# Antibody Fv design against a phage tail assembly chaperone-like domain-containing protein

Target: MARPTQDDFAVFTTRPKISTRDNDESSPTFGQRVVRDFTDAEWDDAKASAQYEIDNWDEAQLGRIRGERDYLLQQSDWAINNDSPLSSADQASVTTWRQELRDLPTSEADVADIVIPACPVSGVVDR

Starting Fv (each chain numbered sequentially, with its residues marked HC or LC below and target residues unmarked): VH: QVQLLESGAVLARPGTSVKISCKASGFPFTGNNIHWVKQRPGQGLEWIGGNSPVSGTLMYDPKFQGRVTITADTSTSTVFMELSSLRSEDTAVYYCARYFFFSLDYWGQGTLVTVSS VL: DIQMTQSPSSLSASVGDRVTITCKASQDIYNSLSWYQQKPEKAPKSLIYYADRLQDGVPSRFSGSGSGTDYTLTISSLQPEDFATYYCLQLFIDEPTFGGGTKVEIK

Computed backbone of the complex, before any changes:
Amino acid sequence: MARPTQDDFAVFTTRPKISTRDNDESSPTFGQRVVRDFTDAEWDDAKASAQYEIDNWDEAQLGRIRGERDYLLQQSDWAINNDSPLSSADQASVTTWRQELRDLPTSEADVADIVIPACPVSGVVDR
Amino acid sequence: QVQLLESGAVLARPGTSVKISCKASGFPFTGNNIHWVKQRPGQGLEWIGGNSPVSGTLMYDPKFQGRVTITADTSTSTVFMELSSLRSEDTAVYYCARYFFFSLDYWGQGTLVTVSS
Amino acid sequence: DIQMTQSPSSLSASVGDRVTITCKASQDIYNSLSWYQQKPEKAPKSLIYYADRLQDGVPSRFSGSGSGTDYTLTISSLQPEDFATYYCLQLFIDEPTFGGGTKVEIK
């Protein structure tokens, strides 16, 4: 998954428009919704929100990876229990895959390059 | 992992109130970027309320006629929606969703509210 | 208020078909339109925002187009996992409005 840049967010290149109600009683459009551009402050706030997502992406991505790893380990506990209906070969494959999950995330990998390995046995997890 | 986790299903009587929670995790929480969406069984999506992206003011669909209140607790990263004076037509799934730049980009799993006599 | 008219309300298609869904707004919404996919008993999933921007993790067979009042979601080659209901949403005014939905069914 690629790290986001400003090019991935429309807000950095396009000033949004909004419809707001005109509450000026002396205005010819009083009581009507009128279309206007975002003010500079409104647009700066929207850009800051998008920039925050960019700046914090690595930490957020690590959280996503850890959460998915923990979920897949939980979902697959039944597959390696003593009472498992899986063949010995399938249990061995799942055990190897579960160890790959436990090794995630590696401290030496670029966060953008981390890939969660797929379970090699169908029907063990819902993903 | 980014999640919006909603509170469990509710069975309620007409005329009572329900308060649904939506807990955010896996991303920075601001308290003013969660919107609520209703879906009746077999029906489409209906917006209920949320904060204006420009003013931060809470806005509500008028058809709820003041029966909805949205609040936030930033210390627990949780938004609440309270719906009062429950009616049978309030039987629905209620979603929370994160607003981000003209999108509802992350959604809760939904909370079923059943209103029966 | 802005009304969103989504069409068709349902369609039947085969795997590999090109599918086109439209939304018409009652006024110009300046590309403030997003598209969502919903499977039975699941939460909606964001596909497209700001008319034509692909949401992260969404397959490139999905695309959005349009401007002004007329917007289109296109699936270039329908896959088995794409049989779902699709919604548009305008986010131009403070009171967002969903389209009525389009159910895409297996032919």

All structures and binding effects here were predicted computationally, and none was measured.

## 1. LC I93S

The LC I93S mutant, in CDR-L3, seemed in the predictions to bind more strongly than the starting design. Isoleucine had rested against target S19, whereas serine hydrogen-bonded to R33. A small hydroxyl probably suited these polar neighbours better, although LC Y30 lost touch with V35. This mutant became the working design.

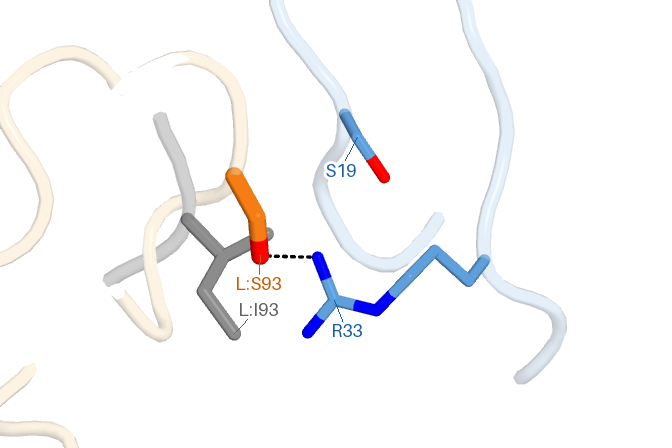
LC I93S near target S19 and R33, with the old side chain gray, the new one orange and target residues blue. Throughout, dashed lines are the polar contacts of just the one model drawn; a bond that most other predictions lack is treated as absent in the text.

## 2. LC S32Q

The CDR-L1 swap LC S32Q was expected to leave binding on par with the working design. Serine had only grazed K17, while the longer glutamine lay against it and hydrogen-bonded to its backbone. The added contact brought no evident benefit, and serine stayed.

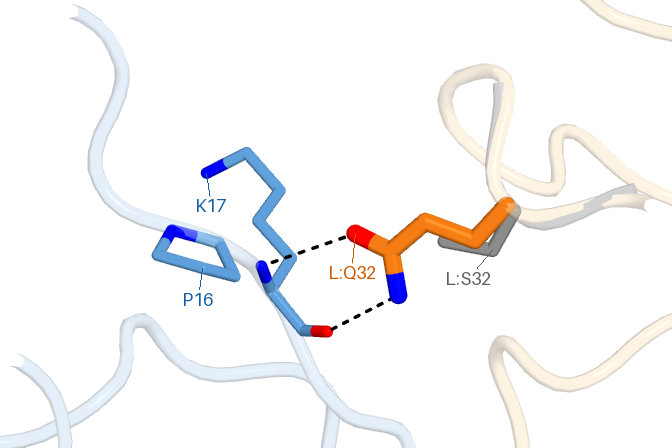
LC S32Q near target P16 and K17, with the old binder laid onto the new pose.

## 3. LC R53F

The predicted effect of LC R53F, in CDR-L2, was beneficial. Arginine had hydrogen-bonded to the D7 backbone and touched A10. Phenylalanine gave up that bond but covered D8, F9 and A10, suggesting that this stretch preferred a flat, nonpolar partner. LC Y49 also engaged A10, and HC F101 reached A46. The swap was kept.

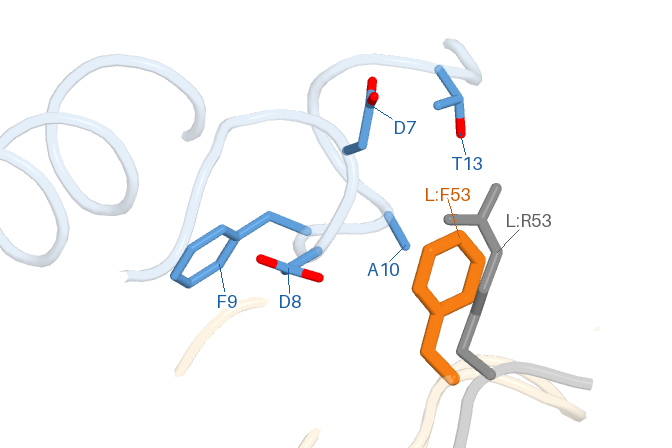
LC R53F beside target D7, D8, F9, A10 and T13.

## 4. LC Y30V, Y49D and S93D

Between the working design and the mutant combining LC Y30V (CDR-L1), Y49D (framework) and S93D (CDR-L3), the better predicted binder was the working design, by a wide margin. LC V30 still met K17, but LC D49 lost the tyrosine's packing and backbone hydrogen bond at A10. LC D93 lost the serine's bond to R33 and formed no salt bridge in its place. Aspartates are costly to shield from water without partners, which may have contributed, but no single swap could be blamed. None was kept.

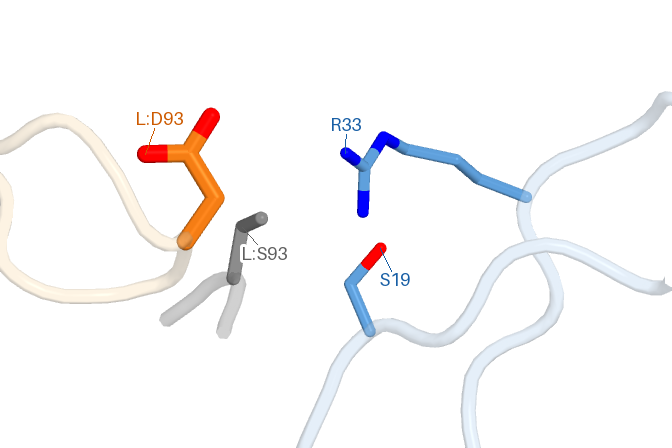
LC S93D near target S19 and R33.

## 5. HC V54I

The computed binding outlook for HC V54I, in CDR-H2, was strongly negative. Isoleucine retained valine's contacts with I18, F38 and E42 but lost T20. HC P53 also left I18, and LC Y49 left A10. The extra carbon may have disturbed the fit in this background, though so small a change did not readily explain so large a drop. Valine stayed.

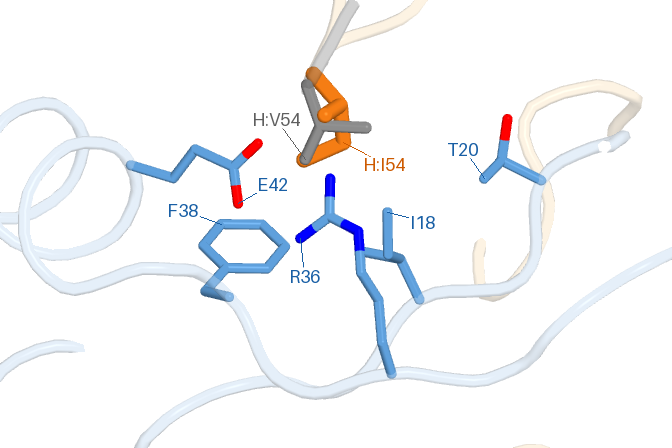
HC V54I among target I18, T20, R36, F38 and E42.

## 6. LC D56K

Engineered into the working design, the CDR-L2 swap LC D56K was predicted to preserve binding. Aspartate had merely brushed M1 and W57. Lysine formed a salt bridge with D8 and hydrogen-bonded to the backbone of A2 and R3. Farther away, HC S25, G26 and P28 gained contacts with R64, Q61 and E53, respectively. Lost contacts from HC V54 to T20, HC F100 to E53 and LC Y50 to A10 may have offset these gains. The swap was not adopted.

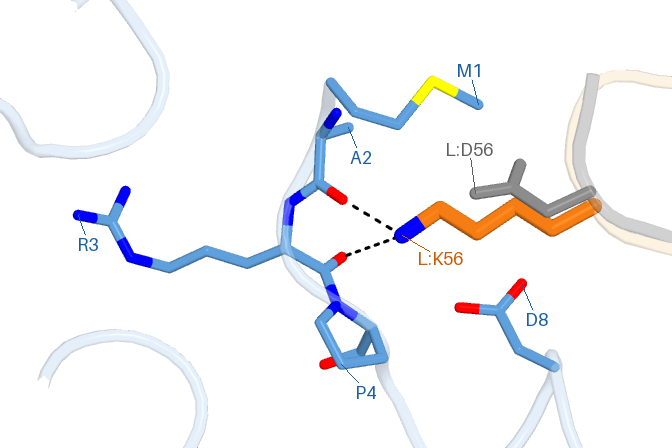
LC D56K near target M1, A2, R3, P4 and D8, with the old binder laid onto the new pose.

## 7. LC F92M

The LC F92M mutant, in CDR-L3, appeared in the model to bind far less strongly than the working design. Like phenylalanine, methionine lay against K17, I18, S19 and V35 and shared a backbone hydrogen bond with S19, so its own contacts did not explain the result. A flexible chain may have braced the interface less well, as HC P53, V54 and F101 lost I18, T20 and A46, respectively. Phenylalanine stayed.

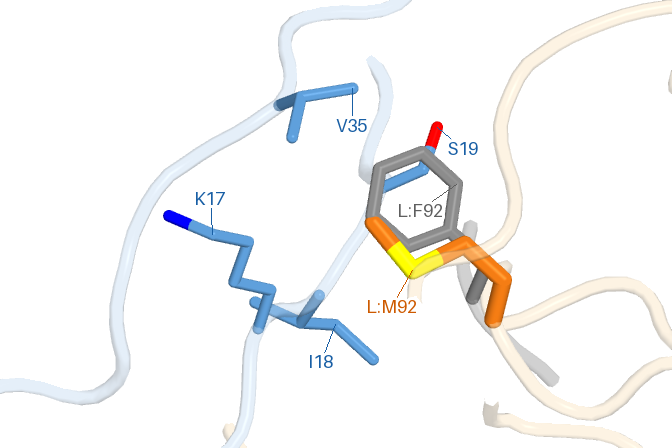
LC F92M against target K17, I18, S19 and V35.

## 8. LC Y50N

The CDR-L2 swap LC Y50N was expected to give weaker binding than the working design. Tyrosine had pressed against A10, which the shorter, polar asparagine scarcely reached. In CDR-H3, HC F100 lost S49 and A50, and HC F101 lost A10. The ring probably helped support this aromatic cluster, and it was retained.

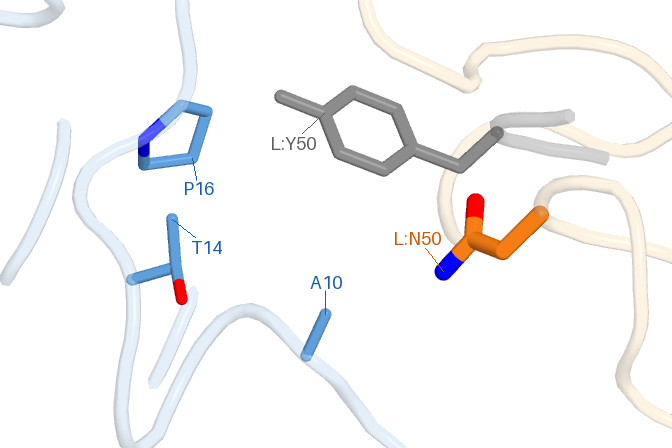
LC Y50N near target A10, T14 and P16.

## 9. LC Y49L

No effect on affinity was predicted for the framework swap LC Y49L. Leucine lost the tyrosine's packing and hydrogen bond at A10 and found no lasting partner. HC F101 and LC F53 also left A10, while HC Q1 gained contacts with G63 and R64, and LC D56 with W57. The tyrosine's contacts thus looked dispensable, perhaps because the pose could adjust. The working design was unchanged.

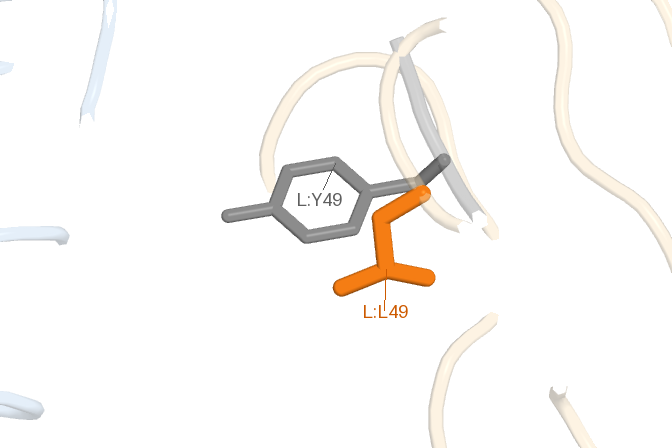
LC Y49L, with the old binder laid onto the new pose and no target residue close enough to draw.

## 10. HC P53L

Of the working design and the CDR-H2 mutant HC P53L, the former was the better predicted binder. Both residues touched I18, but in the mutant HC F100 lost F9 and A50, and HC F101 lost A46. Proline restricts the backbone, so it may have held the loop in a shape that seated the heavy chain well. It stayed.

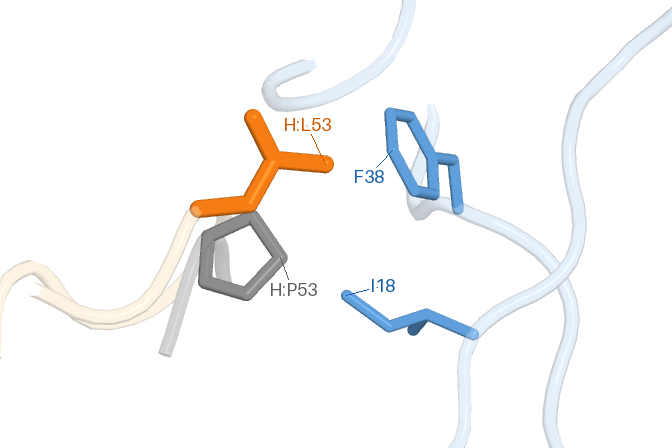
HC P53L near target I18 and F38.

## 11. HC V54I, LC D56K and LC F92L

For HC V54I, LC D56K and LC F92L together, the modelled binding outlook was positive. HC I54 touched only I18, giving up T20, F38 and E42. LC K56 again bound D8 and the A2 and R3 backbone, and the HC S25, G26 and P28 contacts returned. LC L92 lost V35 but kept K17, I18 and S19, including the backbone hydrogen bond.

Alone, HC V54I had been strongly unfavorable and LC D56K neutral, while LC F92L had not been tried. The gain could have come from the leucine or from the swaps accommodating one another in a shifted pose. All three entered the working design.

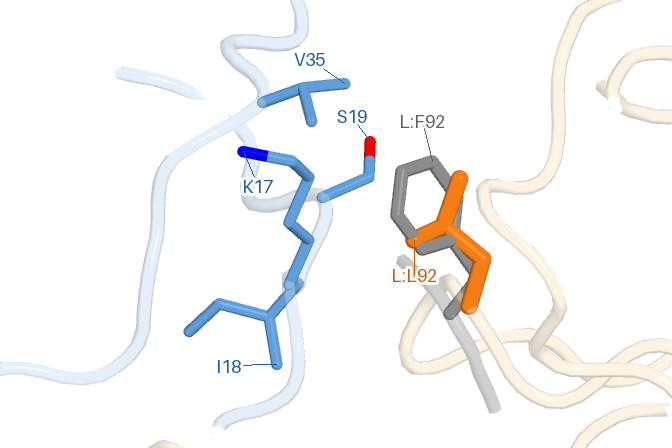
LC F92L near target K17, I18, S19 and V35.

## 12. LC K56E

Introduced into the new working design, LC K56E was predicted to loosen binding greatly. Glutamate lost the lysine's links to D8, A2 and R3, instead touching M1 and hydrogen-bonding to W57. The HC S25, G26 and P28 contacts also disappeared. Since aspartate had matched lysine earlier, charge alone was an incomplete explanation; this background may have come to depend on the lysine's anchoring. Lysine stayed.

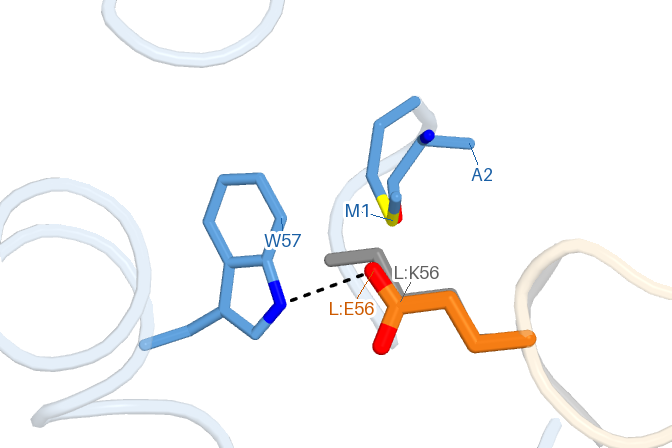
LC K56E near target M1, A2 and W57, with the old binder laid onto the new pose.

## 13. LC S32Q

Tried in this background, the LC S32Q mutant seemed by prediction to bind about as strongly as the working design. Where serine had barely met K17, glutamine again bonded to its backbone and lay against both P16 and K17. CDR-L3 gained contacts with T20, R33 and V35, but LC F53 lost D8 and F9, and LC K56 lost its bond to A2. The changes apparently cancelled, and serine was retained.

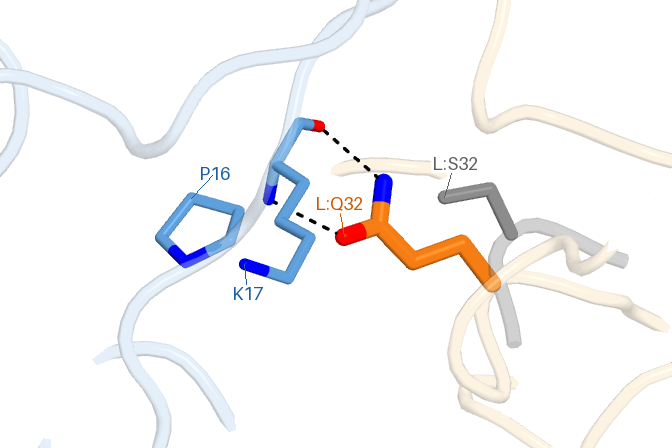
LC S32Q beside target P16 and K17.

## 14. LC K56Y

The LC K56Y mutant was expected to show much weaker binding than the working design. Tyrosine spread over M1, A2, P4 and W57 and kept a hydrogen bond to the A2 backbone, but lost the D8 salt bridge and the bond to R3. As with glutamate, the HC S25, G26 and P28 contacts vanished. Extra packing apparently could not replace the lysine's hold on this pose, and the swap was dropped.

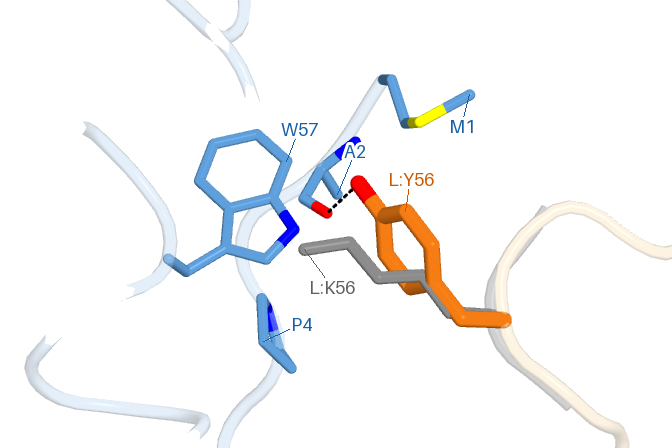
LC K56Y near target M1, A2, P4 and W57, with the old binder laid onto the new pose.

## What the target wanted from a binder

The best design was mutant 11, carrying HC V54I and LC R53F, D56K, F92L and I93S. It had a confidently modelled interface and was predicted to bind far better than the start.

Final Fv: VH: QVQLLESGAVLARPGTSVKISCKASGFPFTGNNIHWVKQRPGQGLEWIGGNSPISGTLMYDPKFQGRVTITADTSTSTVFMELSSLRSEDTAVYYCARYFFFSLDYWGQGTLVTVSS VL: DIQMTQSPSSLSASVGDRVTITCKASQDIYNSLSWYQQKPEKAPKSLIYYADFLQKGVPSRFSGSGSGTDYTLTISSLQPEDFATYYCLQLLSDEPTFGGGTKVEIK

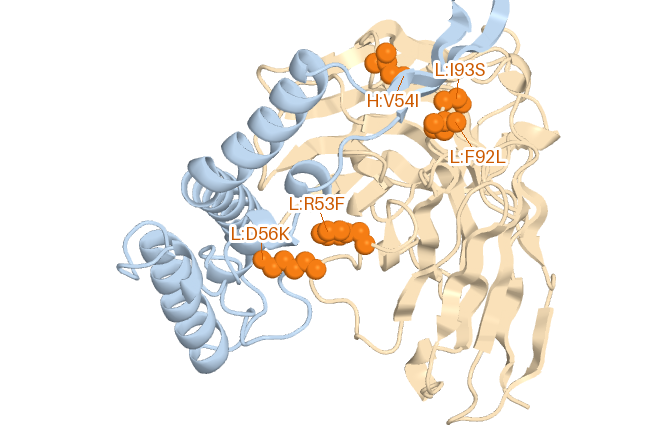
The final complex, with the target pale blue, the binder pale orange and side chains that differ from the start as orange spheres.

The predictions favored an aromatic core. HC F100, F101 and F102 covered target F9, A10, V11, P16, I18, F38, S49 and A50, though none was varied. Beside them, swaps supported phenylalanine at LC 53, over D8 to A10, and tyrosine at LC 50, which ended up against T14 and P16. Along the K17 to S19 strand, the favored design placed leucine at LC 92 and isoleucine at HC 54, a pairing supported only together with LC K56.

Complementary charges surrounded this core: LC K56 with D8, HC R98 with E53, and LC D1, D94 and E95 with R33. Serine was preferred to isoleucine at LC 93, although its bond to R33 did not persist in the final model.

The predictions argued against glutamate or tyrosine in place of LC K56, methionine at LC 92, asparagine at LC 50, leucine in place of HC P53, HC V54I on its own, and the combination of LC Y30V, Y49D and S93D. LC 32 and LC 49 tolerated glutamine and leucine, respectively, without gain. Added contacts alone were a poor guide, and swaps were best judged in the background that would carry them.